# Redesigning a nanobody against a putative pre-16S rRNA nuclease

The target was a putative pre-16S rRNA nuclease from the Parcubacteria group.

Target sequence: MSKYLGIDYGDKRIGIAISDEEGRFAFPRDVVLNEQGKLQECLDKIIEKENISAIIVGLPLNFRMKDTAQTTKVRRFGKFLQEKFHKEVIFENEILSTKESERFGGSTKEMIDASSAALILQSYLSRLK

Starting nanobody: QVQLQESGGGLVQPGGSLRLSCSASGSLSKFVMVGWYRQALGKQRELVANIIGEAFRQYIDSVKGRFTISRDNAKNMVYLQMNSLKPEDTAVYFCNAQRLLGGWYSDRTDYWGQGTQVTVSS

This is the structural model for those sequences.
Amino acid sequence: MSKYLGIDYGDKRIGIAISDEEGRFAFPRDVVLNEQGKLQECLDKIIEKENISAIIVGLPLNFRMKDTAQTTKVRRFGKFLQEKFHKEVIFENEILSTKESERFGGSTKEMIDASSAALILQSYLSRLK
Amino acid sequence: QVQLQESGGGLVQPGGSLRLSCSASGSLSKFVMVGWYRQALGKQRELVANIIGEAFRQYIDSVKGRFTISRDNAKNMVYLQMNSLKPEDTAVYFCNAQRLLGGWYSDRTDYWGQGTQVTVSS
């Protein structure tokens, strides 16, 4: 069984989630600073330690399904991941409803970022069924 | 260190209901995930339900629509309302809480309760 990695890309911080071995449930894993050396070192360790089959990256689209400046950064980040780690990178659209946004209230910033990564990954995993 | 203690287990007939409670000795608001797992005799421990952050809930398919998980951070409590119980729900139920330790290599630190027995039999 292979695990999936979920990523919530941000300018300052990146949220990381990982699936169970059966690919049914996503769990928050870590939050790292978006600094090239620290990010790459973290991803190297996770990908080496875990048997990762694919990396799911949240793609922030507006309500009109159009790219933003952040979307462009996220697509570039996905290309880096694919080239660096030789893993399939799949984008998961992040058009969050008001109900889904309310699920993160009351948490610290680190918990929010990791929880967002888990939600992104869980959305993808739910579509595989 | 946080200690978790379950209560509310017992013997119930099929179709009955139970409410499990999990009391934490420390603040639950610092945990990224809280949940309930179960272990039936001769089987491995499996997830039943969890809450990621404050409100995002996950359930295994076999309990969807019958079980409801909730948390009360002010009281440091986690609950599992179990309705329409079936013999297949018979197991020891464990409360679990997880927090991130920080850093790129961190494993999650899991805290577990001692478990409470739920038995559903006719």
């Amino acid at each position: 069984m292979s695990k999936y990695l979920g990523i919530d890309y941000g300018d300052k911080r990146i949220g990381i989630a990982i699936s169970d071995e059966e690919g049914r449930f996503a769990f928050p894993r870590d939050v790292v600073l978006n600094e090239q050396g620290k990010l790459q070192e973290c991803l190297d360790k996770i990908i080496e330690k875990e048997n990762i089959s694919a990396i799911i990256v949240g793609l922030p689209l507006n309500f009109r399904m159009k790219d933003t400046a952040q979307t462009t950064k996220v697509r570039r980040f996905g290309k880096f991941l694919q080239e660096k780690f030789h893993k399939e990178v799949i984008f998961e659209n992040e058009i969050l409803s008001t109900k889904e946004s309310e699920r993160f209230g009351g948490s610290t910033k680190e918990m929010i970022d990791a929880s967002s990564a888990a939600l992104i990954l869980q959305s993808y995993l739910s579509r595989l069924k | 260190q946080v200690q978790l203690q379950e209560s509310g287990g017992g013997l119930v007939q099929p179709g009955g209901s139970l409410r499990l409670s999990c009391s934490a000795s420390g603040s639950l608001s610092k945990f990224v995930m809280v949940g309930w797992y179960r272990q039936a005799l001769g089987k491995q421990r499996e997830l039943v339900a969890n809450i990621i952050g404050e409100a995002f809930r996950q359930y295994i398919d076999s309990v969807k629509g019958r079980f409801t998980i909730s948390r009360d951070n002010a009281k440091n409590m986690v609950y599992l309302q179990m309705n329409s119980l079936k013999p297949e729900d018979t197991a020891v139920y464990f409360c679990n809480a997880q927090r991130l330790l920080g850093g790129w290599y961190s494993d999650r630190t899991d805290y577990w309760g001692q478990g409470t027995q739920v038995t559903v039999s006719s």

All structures and outcomes here are computed predictions, not laboratory measurements.

## Step 1: Ile52Val and Leu100Asp

The binder replacements Ile52Val in CDR2 and Leu100Asp in CDR3 were expected to hurt. Ile52 had rested against target Pro28 and Ser115, and Leu100 against target Arg29. Aspartate might seem a natural partner for that arginine, but the variant could not be placed reliably, so lost hydrophobic packing is only a possible explanation. The starting design remained the parent sequence.

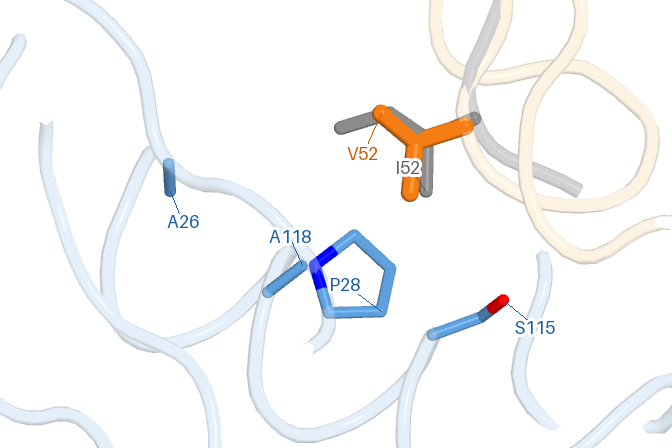
Ile52Val near target Pro28 and Ser115, with the old side chain gray, the new one orange and target residues blue. Dashes in these pictures mark polar contacts in a single prediction; only those that persist from model to model count as bonds in the text.

## Step 2: Gly103Tyr and Arg108Phe

Together, Gly103Tyr and Arg108Phe in CDR3 were predicted to be neutral. Both original residues had only grazed the target. The tyrosine reached target Arg13, Val31 and Glu110, and the phenylalanine lay against target Pro28 and Arg29. More contact brought no evident advantage, and neither replacement was kept.

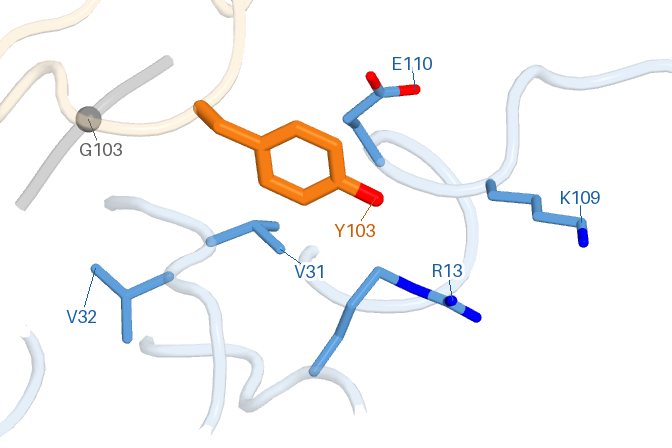
Gly103Tyr near target Arg13, Val31 and Glu110, with the old binder overlaid on the new pose.

## Step 3: Phe56Arg and Trp104Tyr

With Phe56Arg in CDR2 and Trp104Tyr in CDR3, predicted affinity fell, and the pair was dropped. Phe56 had contacted target Arg103, Leu119 and Gln122, while Trp104 had met target Glu41 and Cys42. No dependable pose emerged, although a positive charge could plausibly be unwelcome between a leucine and another arginine.

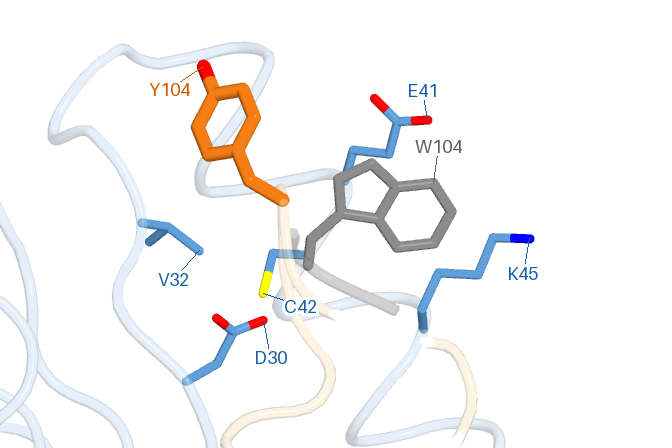
Trp104Tyr near target Glu41 and Cys42, with the variant overlaid on the earlier pose.

## Step 4: Tyr59Phe and Trp104Tyr

Pairing Tyr59Phe in CDR2 with Trp104Tyr gave a better predicted binder, which became the parent sequence. Binder position 59 skimmed target Phe25 with or without its hydroxyl. The smaller ring at 104 traded target Glu41 and Cys42 for Lys38, and binder Ser106 gained a backbone hydrogen bond to target Asp30. CDR3 may have settled more comfortably, which casts suspicion on Phe56Arg in the previous step.

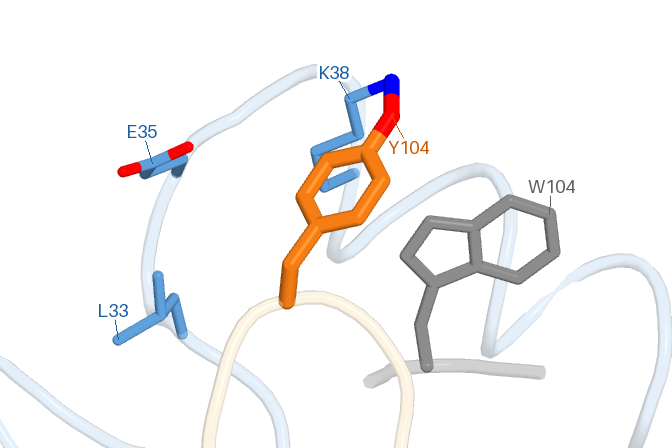
Trp104Tyr near target Leu33, Glu35 and Lys38, with the old binder overlaid on the new pose.

## Step 5: Gly53Phe and Glu54Pro

After Gly53Phe and Glu54Pro in CDR2, predicted affinity rose sharply, and both were carried forward. Where glycine had hardly engaged, Phe53 packed against target Ser107, Met111 and Ile112, and its backbone hydrogen-bonded to target Ser115. Pro54 still touched target Phe104, but lacked glutamate's backbone bond to it. Binder Val32 also gained contact with target Met111.

The new ring probably covered an underused hydrophobic patch, while proline may have stiffened the loop. Their contributions could not be separated.

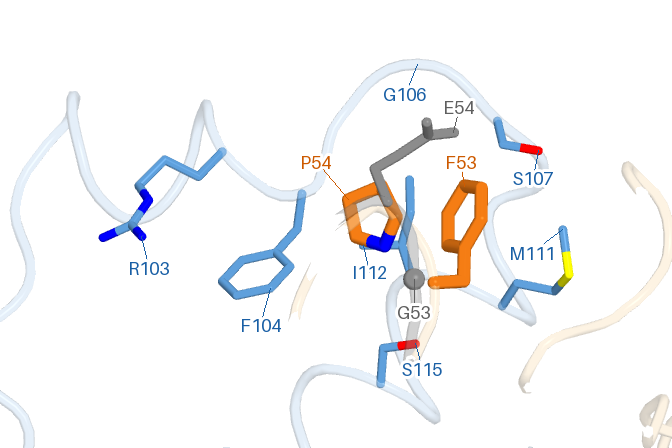
Gly53Phe and Glu54Pro beside target Phe104, Met111, Ile112 and Ser115.

## Step 6: Gln58Tyr and Gln98Glu

Gln58Tyr in CDR2 and Gln98Glu in CDR3 were predicted to be strongly deleterious and were discarded. Gln58 had hydrogen-bonded to target Gln122 and the backbone of target Ala26. Tyrosine lay against target Phe25, Leu119 and Gln122 but made neither bond. Glu98 brought a charge to the edge of target Phe27 and Pro28, where glutamine had made no lasting contact. Both the missing bonds and the unpaired charge could have been costly.

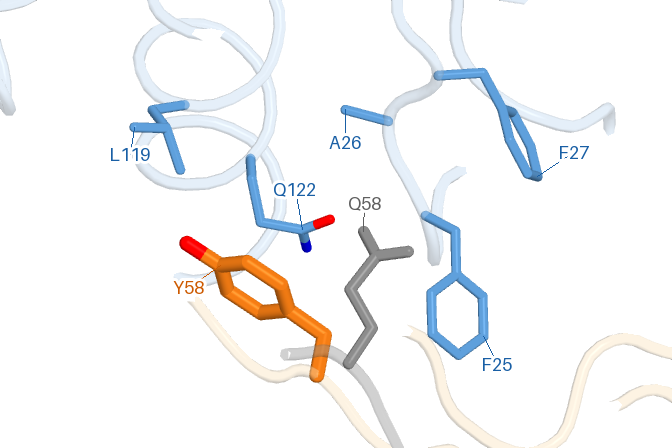
Gln58Tyr among target Phe25, Ala26, Leu119 and Gln122.

## Step 7: Phe56Val and Phe59Lys

Phe56Val and Phe59Lys, both in CDR2, made a much poorer predicted binder, so the parent sequence stood. Valine gave up the ring's packing against target Leu119 and Gln122, and lysine lost a faint contact with target Phe25. The nanobody shifted, and its Gln58 let go of target Phe25 and Ala26. Valine was perhaps too short to brace CDR2 against the target helix.

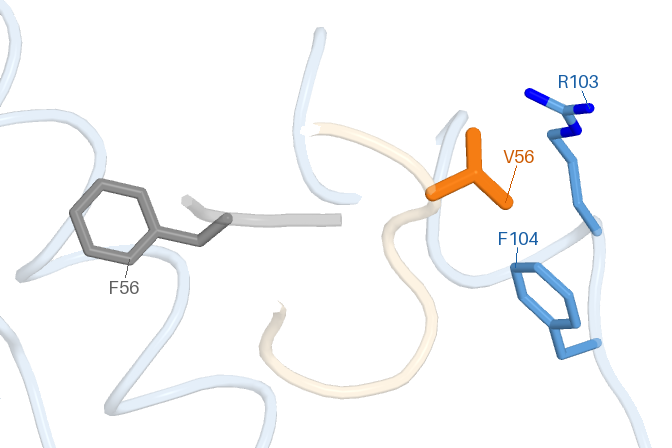
Phe56Val near target Arg103 and Phe104, with the old binder overlaid on the new pose.

## Step 8: Gln58Leu and Gly103Arg

The combination of Gln58Leu and Gly103Arg was expected to hurt and was not kept. Leucine touched target Phe25 and Gln122, but its side chain could not supply glutamine's hydrogen bonds. The new arginine formed a salt bridge with target Asp30, while binder Tyr105 lost its backbone bond to that residue. The charge pair apparently did not repay these losses.

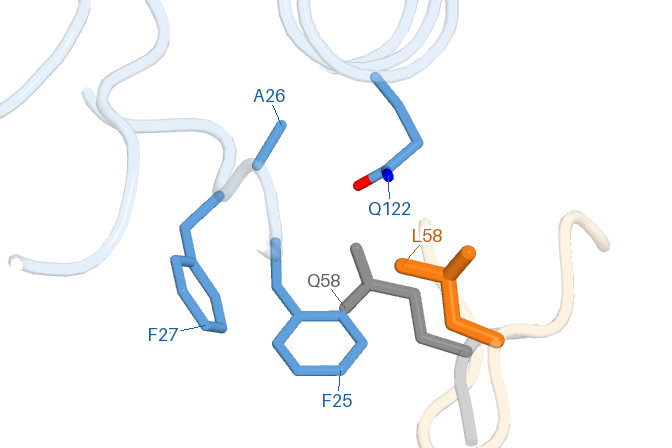
Gln58Leu beside target Phe25, Ala26 and Gln122.

## Step 9: Leu100Ile and Tyr105Arg

Leu100Ile and Tyr105Arg in CDR3 left predicted affinity about level, and the parent sequence was retained. Isoleucine kept leucine's contact with target Arg29 and added Glu110 and Ala114. Arg105 merely brushed target Asp30, whereas tyrosine had packed against target Arg29, Ile46, Lys49 and Glu50. Gains and losses may have cancelled.

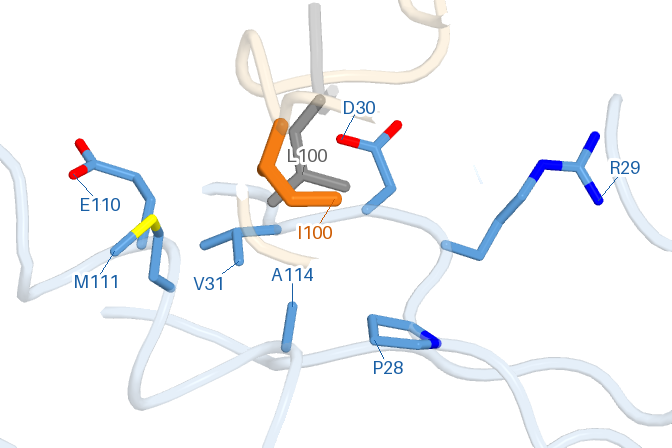
Leu100Ile among target Arg29, Glu110 and Ala114.

## Step 10: Pro54Tyr and Gly103Asn

Introducing Pro54Tyr and Gly103Asn lowered predicted affinity, and neither was adopted. Tyrosine contacted target Phe104 just as proline had. Asparagine lost glycine's backbone bond with target Val31, and binder Tyr105 lost its backbone bond to target Asp30. Disturbed backbone pairing in CDR3 is one plausible cause, and a looser CDR2 is another.

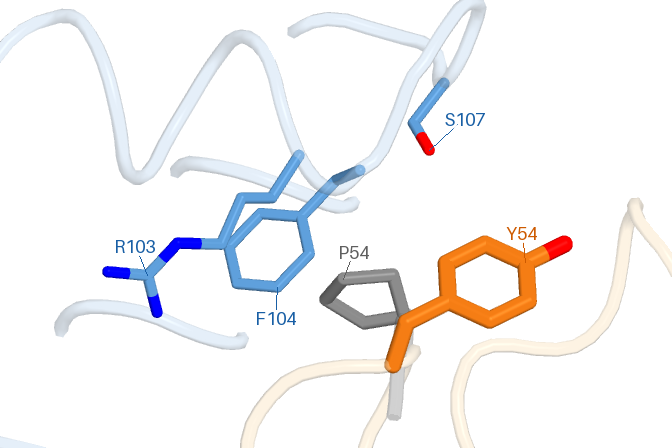
Pro54Tyr beside target Arg103, Phe104 and Ser107.

## Step 11: Asp107Gly and Arg108Ser

Asp107Gly and Arg108Ser in CDR3 were predicted to be beneficial, and both joined the parent sequence. Asp107 had by now no stable contact, and Arg108 had pressed against the like-charged target Arg29. Afterwards, the Gly107 backbone hydrogen-bonded to target Asp30, and Ser108 bonded to the backbone of target Arg29. Binder Gln98 also gained a bond to the backbone of target Pro28.

Smaller residues probably relieved the repulsion and let the loop lie along the target's strand.

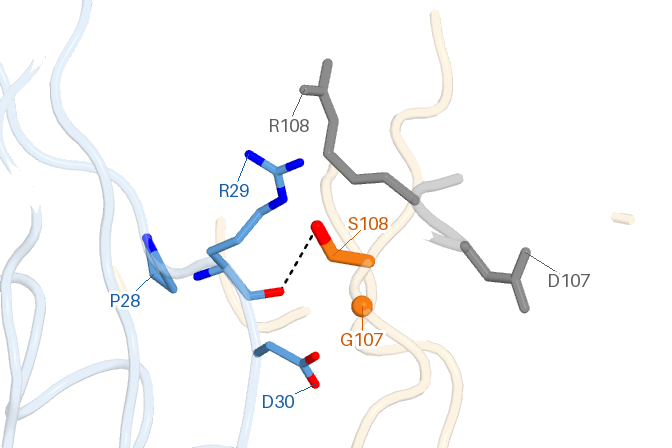
Asp107Gly and Arg108Ser along target Pro28, Arg29 and Asp30.

## Step 12: Phe53Pro and Gly107Ser

With Phe53Pro and Gly107Ser, predicted affinity fell steeply, and the pair was rejected. Proline preserved the backbone bond to target Ser115 but surrendered the packing against target Met111 and Ile112. Serine lost glycine's bond to target Asp30. The pose shifted, perhaps because CDR2 and CDR3 had each lost a foothold.

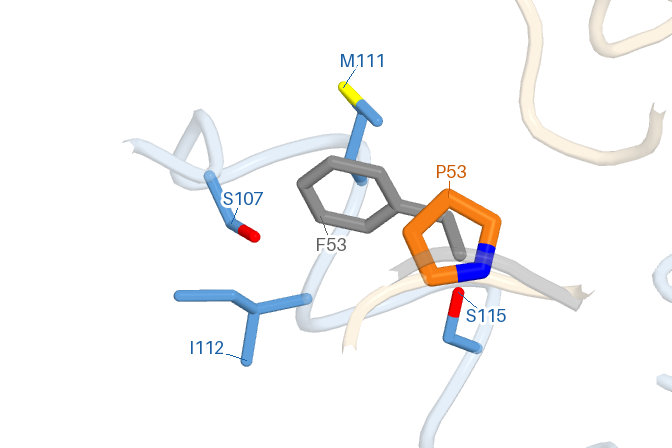
Phe53Pro near target Met111, Ile112 and Ser115.

## Step 13: Leu100Phe and Ser108Gln

Leu100Phe and Ser108Gln were expected to hurt badly and were set aside. Leucine had nestled against target Glu110, Met111 and Ala114; phenylalanine kept only Ala114 of these and met target Arg29 and Asp30. Glutamine exchanged serine's bonds with target Arg29 for one to the backbone of target Pro28, which binder Gln98 released. The added bulk may have pushed CDR3 out of alignment.

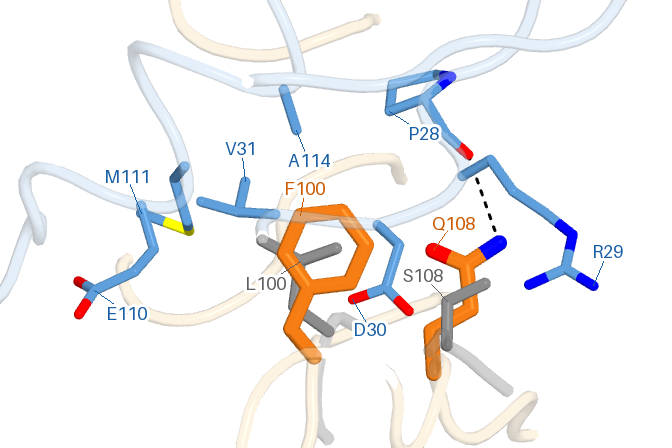
Leu100Phe and Ser108Gln near target Pro28, Arg29, Asp30 and Ala114.

## Step 14: Phe31Met and Val32Ile

In CDR1, Phe31Met and Val32Ile were predicted to be neutral, leaving the parent sequence unchanged. Binder position 31 stayed at the fringe of target Met111. Isoleucine retained valine's contacts with target Pro28 and Met111 and added Ser115. Binder Ser108 lost its bonds with target Arg29, possibly offsetting the extra packing.

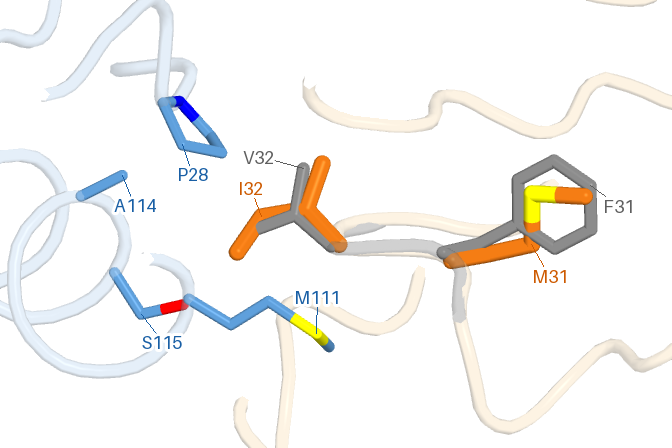
Phe31Met and Val32Ile near target Pro28, Met111 and Ser115.

## Step 15: Ile52Ser and Tyr105Phe

Ile52Ser with Tyr105Phe produced a poorer predicted binder, which was not pursued. Serine swapped isoleucine's packing against target Pro28 and Ser115 for a hydrogen bond to the latter. Phe105 kept the backbone pairing with target Val31 but lost tyrosine's bond to the backbone of target Leu33. Binder Ser108 again lost its bonds with target Arg29. Reduced hydrophobic cover, the missing hydroxyl or both could be responsible.

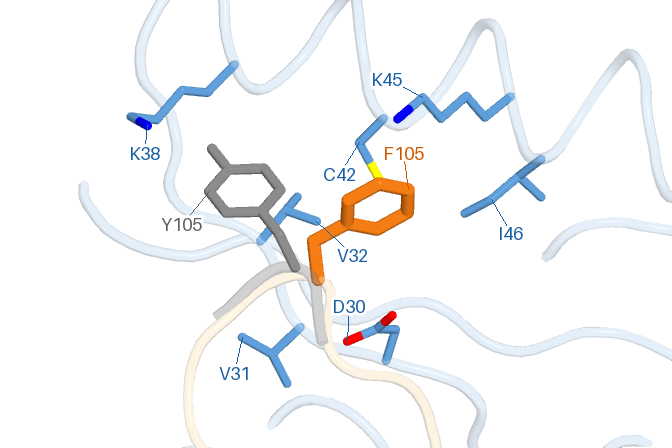
Tyr105Phe among target Val31, Val32, Cys42 and Ile46.

## Step 16: Tyr105Leu and Gly107Lys

Tyr105Leu and Gly107Lys were predicted to be deleterious, and the parent sequence stayed. Tyrosine had lain against target Val32, Leu33, Lys38 and Cys42, whereas leucine reached only target Arg29. Lysine lost glycine's bond to target Asp30, and binder Tyr104 left target Arg13 and Val31, suggesting that the loop had partly peeled away.

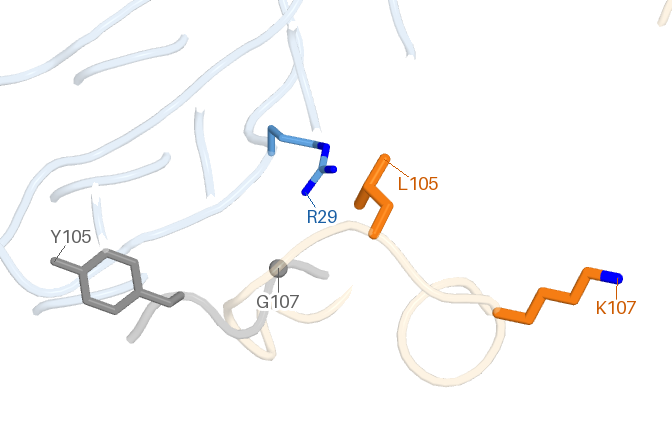
Tyr105Leu and Gly107Lys near target Arg29, with the old binder overlaid on the new pose.

## Step 17: Met33Gln and Gly107Glu

When Met33Gln in CDR1 accompanied Gly107Glu, predicted affinity fell, and both were dropped. Glutamine maintained methionine's contact with target Phe27, though with a more polar group. Glutamate lost the bond to target Asp30 and found no stable partner, while binder Tyr104 withdrew from target Arg13, Val31 and Val32. A side chain at 107 may have distorted the loop.

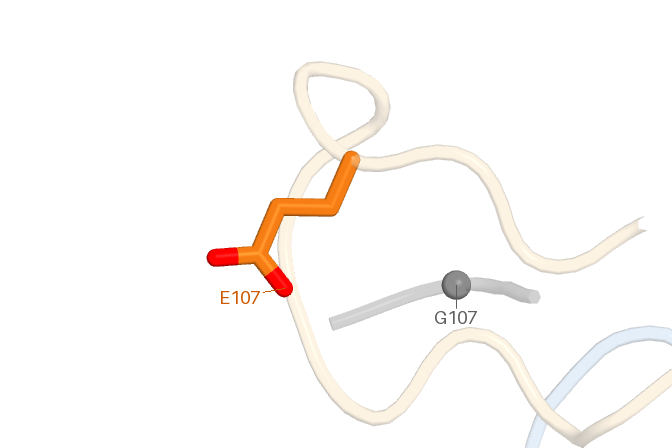
Gly107Glu, with the old binder overlaid on the new pose and no target residue near enough to draw.

## Step 18: Phe31Lys and Gly107His

Phe31Lys and Gly107His yielded a far poorer predicted binder and were not retained. Lysine, like phenylalanine, scarcely reached target Met111. Histidine only grazed target Asp30, where glycine had bonded, and binder Tyr104 and Tyr105 lost their packing and backbone bond, respectively, with target Val31. CDR3 again seemed dislodged, though the contacts do not explain why this penalty was so large.

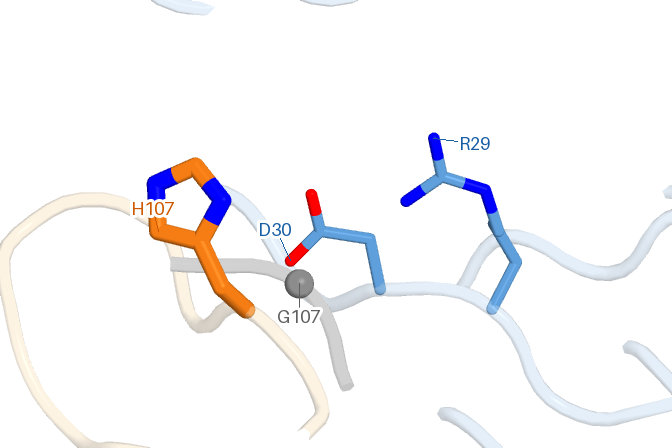
Gly107His beside target Arg29 and Asp30.

## The final design

The best design came from step 11 and was a far better predicted binder than the start, with a confidently modelled interface. It carried Gly53Phe, Glu54Pro, Tyr59Phe, Trp104Tyr, Asp107Gly and Arg108Ser.

Final sequence: QVQLQESGGGLVQPGGSLRLSCSASGSLSKFVMVGWYRQALGKQRELVANIIFPAFRQFIDSVKGRFTISRDNAKNMVYLQMNSLKPEDTAVYFCNAQRLLGGYYSGSTDYWGQGTQVTVSS

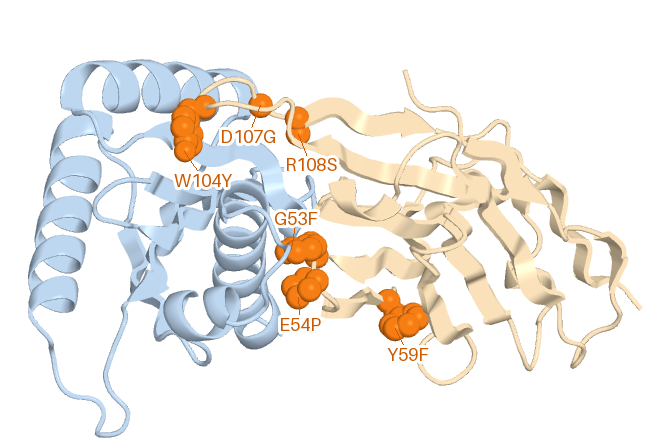
The final complex, with the target pale blue, the binder pale orange and side chains that differ from the start as orange spheres.

## What this target wants from a binder

The predictions favor hydrophobic cover over target Pro28 and the helix bearing Met111, Ile112 and Leu119. The binder supplied it with aliphatic residues at 32, 52 and 100 and aromatic rings at 53 and 56, perhaps steadied by Pro54. Nearby, binder Met33 and framework Leu47 covered target Phe27. At binder position 58, glutamine combined packing against target Phe25 with a hydrogen bond to target Gln122, which neither leucine nor tyrosine reproduced.

They also favor a CDR3 that follows the target strand from Pro28 to Leu33 through backbone hydrogen bonds. On the binder, that meant neutral Gln98, tyrosines at 104 and 105, glycine at 107 and a small polar serine at 108. Every variant that replaced Gly107 was a poorer predicted binder, although each also carried another replacement.

The predictions argue against shrinking the binder's hydrophobic residues at 52, 53 and 56, crowding its positions 107 and 108, or setting a positive charge against target Arg29. Because replacements came in pairs, these preferences remain inferences. Extra contacts alone did not reliably raise predicted affinity, particularly when existing hydrogen bonds were lost in exchange.